Biochemist: How does a small helical binder hold a surface where greasy side chains lie among acidic and polar ones? That is the problem posed by this STAS domain-containing protein from a Planctomycetota bacterium.

The target sequence is: MKGFEVAKSDDALYVRVHGLGSMTSAPALEAFVDHELQTGGVRQLVLDLAECSGVDSTFMGTLLGINNRLSDQGEGAGVALVNVDDHARKQLSSVGLDAFLTLVEGETRLPKKLRLTPLPAKPVGDRERLKLMLKAHKDLVAADERNRAKFGLFLEAIVAELGE

The starting binder, 84 residues long, is: MDDADDAFSKRARAFFESLERLFEQLVEQLQARDPDASDEEVREKVARALSGFIYEVAKLFRNGALPERLVRRLLEHAARRLLR

In silico complex, binder last:
Amino acid sequence: MKGFEVAKSDDALYVRVHGLGSMTSAPALEAFVDHELQTGGVRQLVLDLAECSGVDSTFMGTLLGINNRLSDQGEGAGVALVNVDDHARKQLSSVGLDAFLTLVEGETRLPKKLRLTPLPAKPVGDRERLKLMLKAHKDLVAADERNRAKFGLFLEAIVAELGE
Amino acid sequence: MDDADDAFSKRARAFFESLERLFEQLVEQLQARDPDASDEEVREKVARALSGFIYEVAKLFRNGALPERLVRRLLEHAARRLLR
Repeated sequence: MKGFEVAKSDDALYVRVHGLGSMTSAPALEAFVDHELQTGGVRQLVLDLAECSGVDSTFMGTLLGINNRLSDQGEGAGVALVNVDDHARKQLSSVGLDAFLTLVEGETRLPKKLRLTPLPAKPVGDRERLKLMLKAHKDLVAADERNRAKFGLFLEAIVAELGE
Repeated sequence: MDDADDAFSKRARAFFESLERLFEQLVEQLQARDPDASDEEVREKVARALSGFIYEVAKLFRNGALPERLVRRLLEHAARRLLR
């Protein structure tokens, strides 16, 4: 299986990631979180990375953006990552995200009573894809200035393409 | 052997050959602007300026996240920025 399985319990959203957390998969996650935030009562997003093969920079920027929105709910609200292996940890650290997201130490099992269900993919057009990439990378740069050297030219290229 | 990886690797090699040609064009244009700079100095400047950009663009191509034409337009925008 590739994609996400999701559940909501109390004030937390639970998401199990299968395969790559990527720009292709990020729209579905963002739409899920948007919907659940509109219904209220959500303070936490818990991502289970036990079945995750890796993350890309757009996905990481999307997680940061979600974390920023949840943090507006008050103290203790945000994104938590469980079952993060060394590969995923290096990817997260490479953009400084370990300073903003809660990386839970040790192995964690999701509550057994959760009914995880597949989250449908959300295909988006090319212009929407570019806008998501832009926002994600702007968020990464805002969080850690060292990301400007990595992504600055990329951001400028996307802005130029969107202006045409 | 993973057939999807092999097919993608062939297209990736063609794409990287296109990037190499772009690299050489930028070296040529920047060398013309500073004829006293050594070839090595110019190449290092181009490589440093493009390294992060090329890494991200290569991921877009590999993952099929954008059409190849759009990926090439992003490359064109970056080249114009560097030559200004």

Structural biologist: It has to cover the hydrocarbon without stranding the polar groups. Its second and third helices face the target. Every structure and binding outcome here is computed, not measured.

Biochemist: Do the binder swaps Arg48Gly, Ala49Arg, Leu60Tyr and Arg81Val together weaken or strengthen its grip?

Structural biologist: They strengthen the predicted grip, and this variant becomes the working design. Tyr60, in the second helix, keeps leucine's contacts with target Met23, Met133 and Phe154, reaches Asp56 and Thr58, and hydrogen-bonds to Ser57 and Thr58. A ring tipped with a hydroxyl plausibly suits this mixed patch. Val81 gives up a salt bridge to target Glu156, but binder Arg84 forms one, and binder Arg69 pairs with target Asp126. Positions 48 and 49 make little or no contact. No swap can take sole credit.

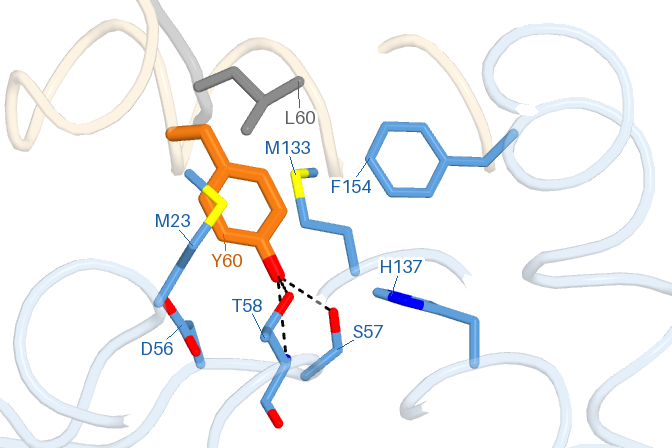
Leu60Tyr, with the old side chain gray, the new one orange, and target residues including Met23, Ser57, Thr58 and Phe154 blue. Dashes in these pictures mark polar contacts in a single prediction; the text goes by what most predictions agree on, which may be fewer bonds.

Biochemist: Compared with the working design, does Arg84Phe improve binding?

Structural biologist: No, predicted binding declines. The binder's last residue loses its salt bridge to target Glu156, and phenylalanine finds no lasting partner. Charge seems more useful here than a ring.

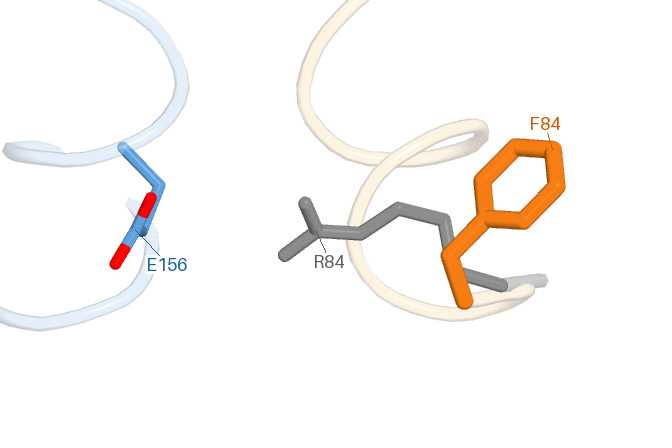
Arg84Phe beside target Glu156.

Biochemist: Does Phe53Ala help or hurt?

Structural biologist: It hurts in the model. Phe53, in the second helix, lies against target Leu153 and Phe154, while alanine reaches only Leu153. Removing the ring probably leaves this hydrophobic patch poorly covered.

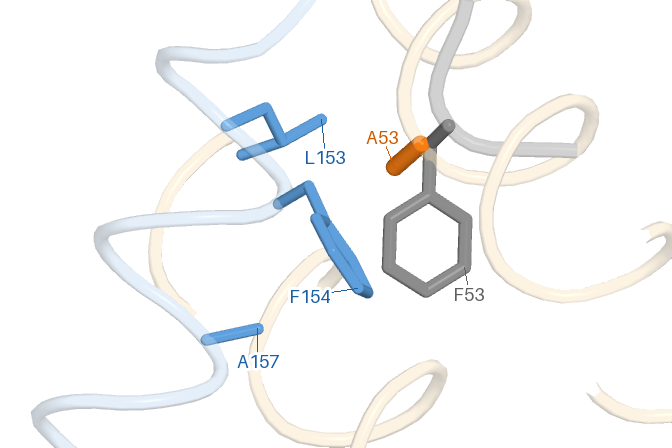
Phe53Ala with target Leu153, Phe154 and Ala157.

Biochemist: Does Ala78Leu weaken the interaction?

Structural biologist: Yes, the predicted interaction is much weaker. Either residue touches target Leu153 from the third helix, but with leucine, binder Val81 loses Leu153, Leu70 loses target Glu161, and Leu66 loses target Met23. I infer that the bulk disturbs how the helix sits.

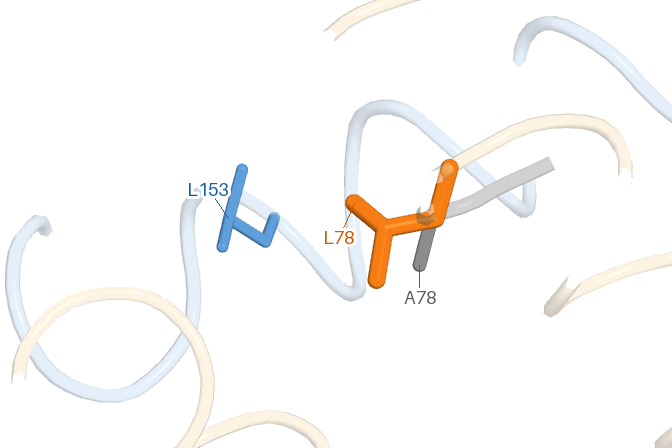
Ala78Leu against target Leu153.

Biochemist: Does Leu82Val loosen or tighten the hold?

Structural biologist: It tightens the modelled hold, so Val82 joins the working design. Both side chains meet target Leu153 from the end of the third helix. A shorter one may fit more comfortably, though the contacts don't explain the gain.

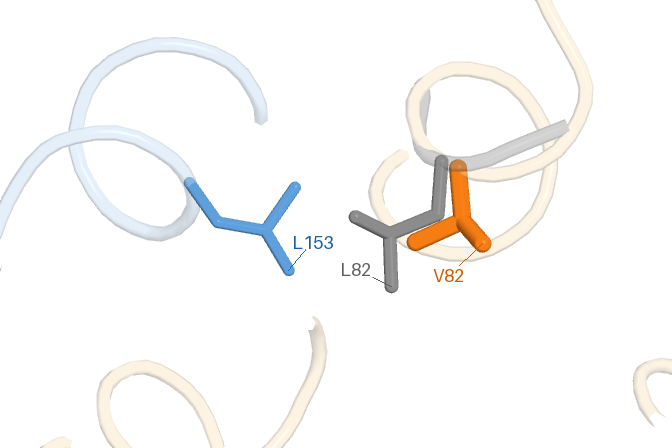
Leu82Val next to target Leu153.

Biochemist: Is binding any better with Arg69Pro?

Structural biologist: No, predicted binding is on a par, and Arg69 stays. Proline, near the start of the third helix, forfeits the salt bridge to target Asp126, so that pairing appears dispensable.

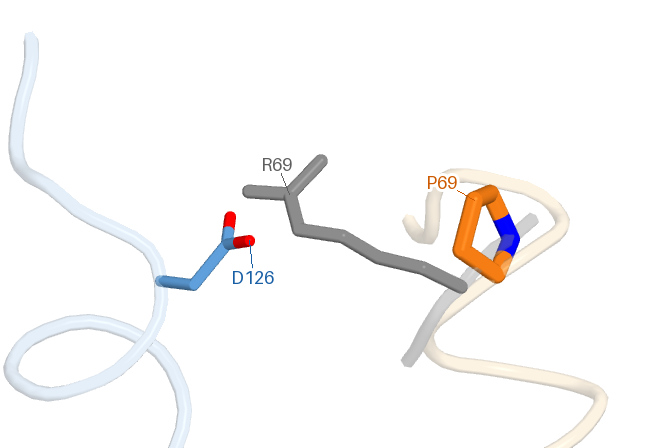
Arg69Pro near target Asp126.

Biochemist: Do Glu56Asp, Asn63Ser, His77Phe and Arg84Tyr together help or hurt?

Structural biologist: They hurt badly in the prediction, which yields no trustworthy placement of the binder, so the new contacts are unknown. In the working design, Glu56 hydrogen-bonds to target Ser57, Asn63 touches Leu20, His77 hydrogen-bonds to Glu161, and Arg84 pairs with Glu156. Disturbing these polar links together could be costly, but I can't assign the blame.

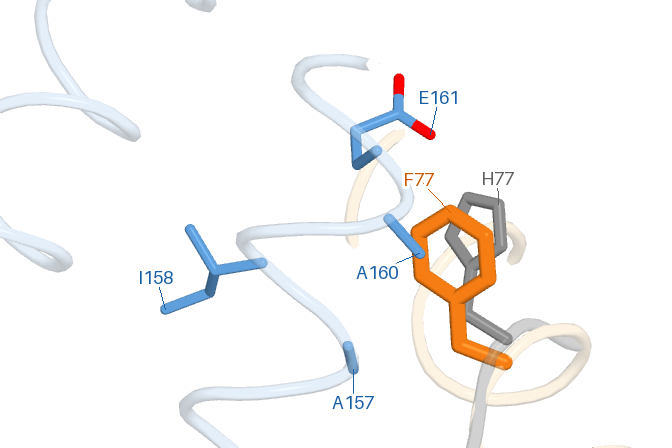
His77Phe, with the variant overlaid on the earlier design's pose, near target Ala157, Ile158, Ala160 and Glu161.

Biochemist: Does combining Arg49Val, Tyr60Asn, His77Tyr and Ala78Ile weaken the interaction?

Structural biologist: Yes, the computed interaction weakens greatly. Asn60 retains only target Met133, losing the tyrosine's hydrogen bonds. Tyr77 no longer bonds to target Glu161. Ile78 adds bulk against target Leu153, which Val49 now touches and binder Val81 leaves, and binder Arg84 loses its salt bridge. Any of these might contribute.

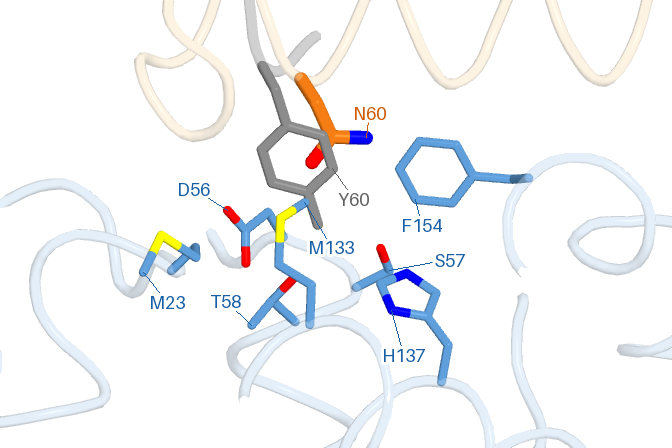
Tyr60Asn among target Met23, Ser57, Thr58, Met133 and Phe154.

Biochemist: What do Phe61Leu and Leu70Ile do to the grip?

Structural biologist: The predicted grip is essentially unchanged, and neither is kept. Binder position 61 has no persistent target contact either way. Ile70 keeps target Leu130 but lets go of Asp126 and Glu161, which binder Pro67 and Leu74 pick up, perhaps compensating.

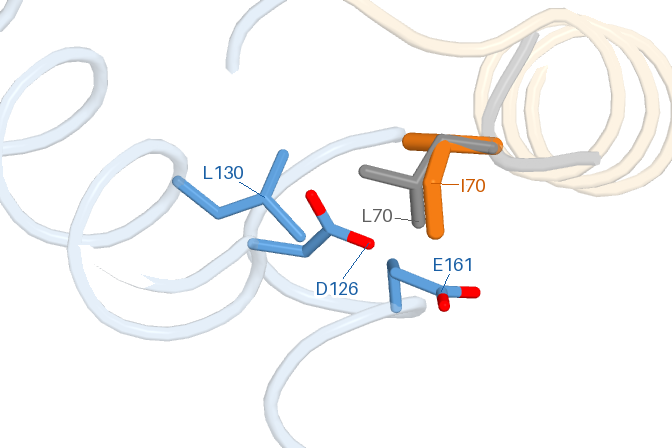
Leu70Ile with target Asp126, Leu130 and Glu161.

Biochemist: Does Ala78Met improve on the working design?

Structural biologist: No, predicted binding falls steeply. Methionine still touches target Leu153, while binder Glu56 loses target Phe154. Since this flexible chain fares poorly just as leucine does, size is the likely trouble.

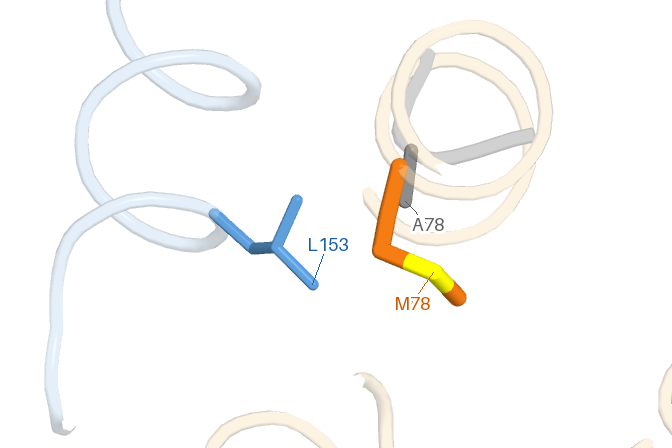
Ala78Met against target Leu153.

Biochemist: Does Val57Leu help or hurt?

Structural biologist: Neither, by prediction, so valine remains. From the second helix, Val57 rests on target Phe154, whereas leucine only grazes it. The longer chain buys no extra packing.

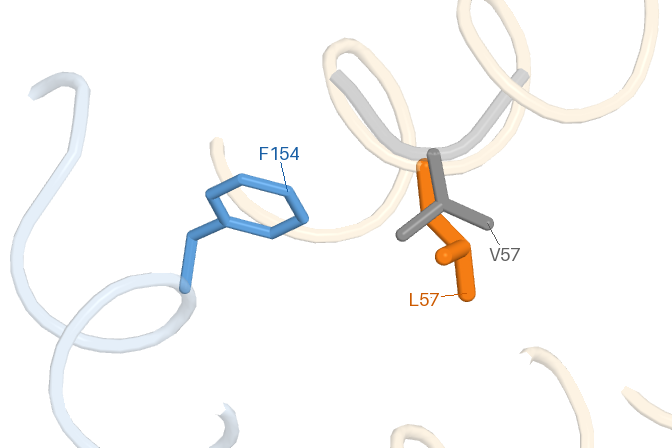
Val57Leu beside target Phe154.

Biochemist: Do Asp2Thr, Ala7Arg, Leu70Ile and His77Lys weaken the interaction?

Structural biologist: No, the modelled interaction is essentially unaffected, and the set is left behind. Binder positions 2 and 7 don't engage the target, and Ile70 touches only its Asp126. Lys77 preserves packing on target Ala157 and Ala160 and trades histidine's hydrogen bonds for salt bridges to Glu161 and Glu164. A positive charge seems a reasonable substitute beside these acids.

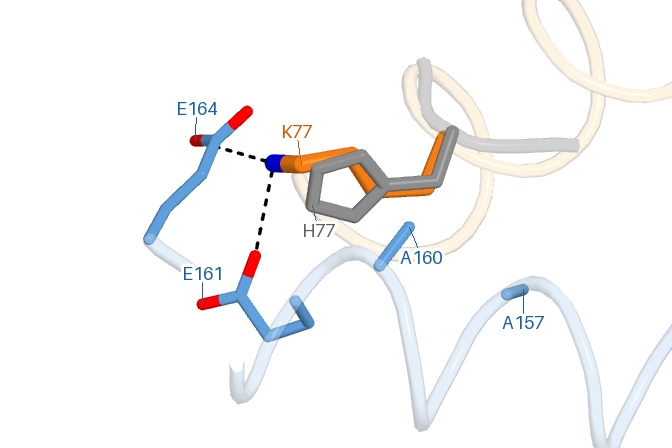
His77Lys with target Ala157, Ala160, Glu161 and Glu164.

Biochemist: Does Lys59Arg weaken or strengthen the grip?

Structural biologist: Neither, the expected grip is about the same, and lysine stays. It had no stable contact, while arginine touches target Asp56 and hydrogen-bonds to the Val55 backbone. Neighbouring binder Tyr60 loses its packing on target Thr58, which may offset that.

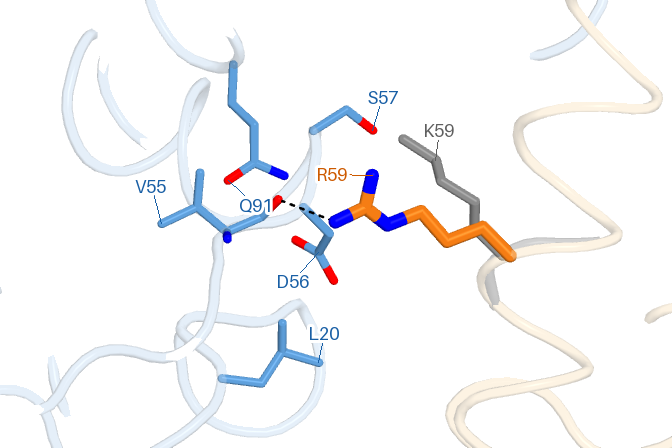
Lys59Arg near target Val55, Asp56 and Ser57.

Biochemist: Is binding improved with Glu20Arg and Asp39Glu?

Structural biologist: No, computed binding is level, and neither is adopted. These positions, in the binder's first and second helices, make no sustained target contact before or after.

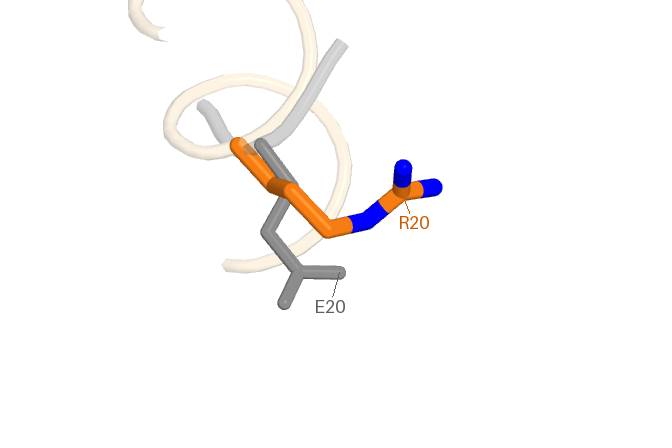
Glu20Arg, with no target residue close enough to draw.

Biochemist: Do Asn63Glu and Glu68Leu help or hurt?

Structural biologist: They help in the prediction, and both are kept. Glu63, late in the second helix, retains target Leu20 and adds Asp56, which binder Lys59 now touches too. That brings like charges close, though the lysine might soften the repulsion. Position 68 has no regular target contact either way. The contacts don't clearly explain the gain or say which swap supplies it.

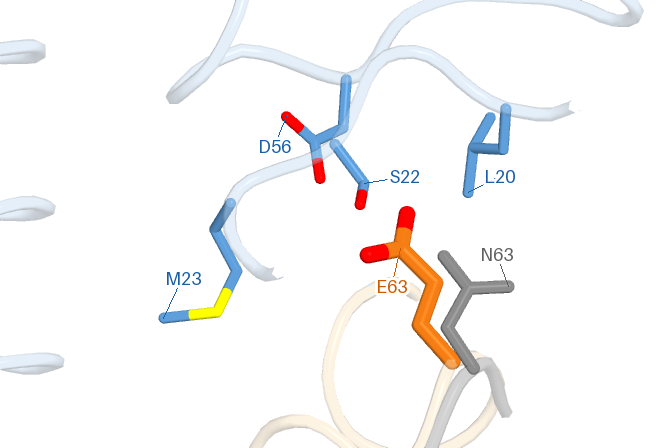
Asn63Glu with target Leu20, Ser22, Met23 and Asp56.

Biochemist: Which design comes out best overall?

Structural biologist: That last variant, with a confidently modelled interface and predicted binding far better than the start. It carries Arg48Gly, Ala49Arg, Leu60Tyr, Asn63Glu, Glu68Leu, Arg81Val and Leu82Val.

Its sequence is: MDDADDAFSKRARAFFESLERLFEQLVEQLQARDPDASDEEVREKVAGRLSGFIYEVAKYFREGALPLRLVRRLLEHAARVVLR

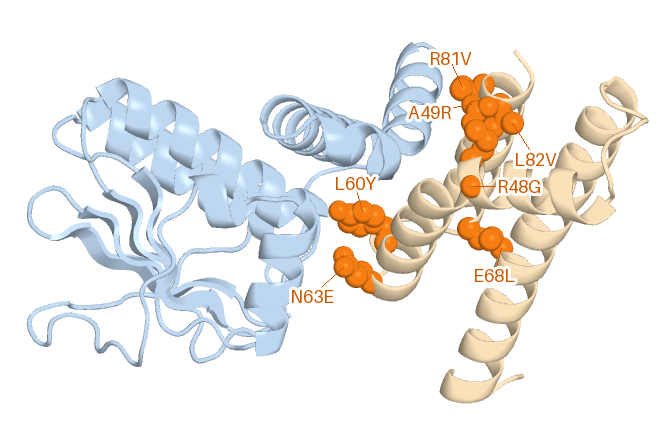
The whole final complex, with the target pale blue, the binder pale orange, and side chains that differ from the start as orange spheres.

Biochemist: So what does this target want from a binder?

Structural biologist: The predictions favor well-fitted hydrophobic cover for target Leu153 and Phe154: a ring at binder position 53, a small alanine at 78, and valine over leucine at 82. Around that, they favor polar partners: Arg84 for target Glu156, and histidine or perhaps lysine at 77 for target Glu161. Binder Tyr60, which combines packing with hydrogen bonds to target Ser57 and Thr58, and Glu56, which also bonds to Ser57, look valuable, though neither is changed alone. The things to avoid are bulk at 78, cutting 53 back to alanine, and trading several polar partners away at once.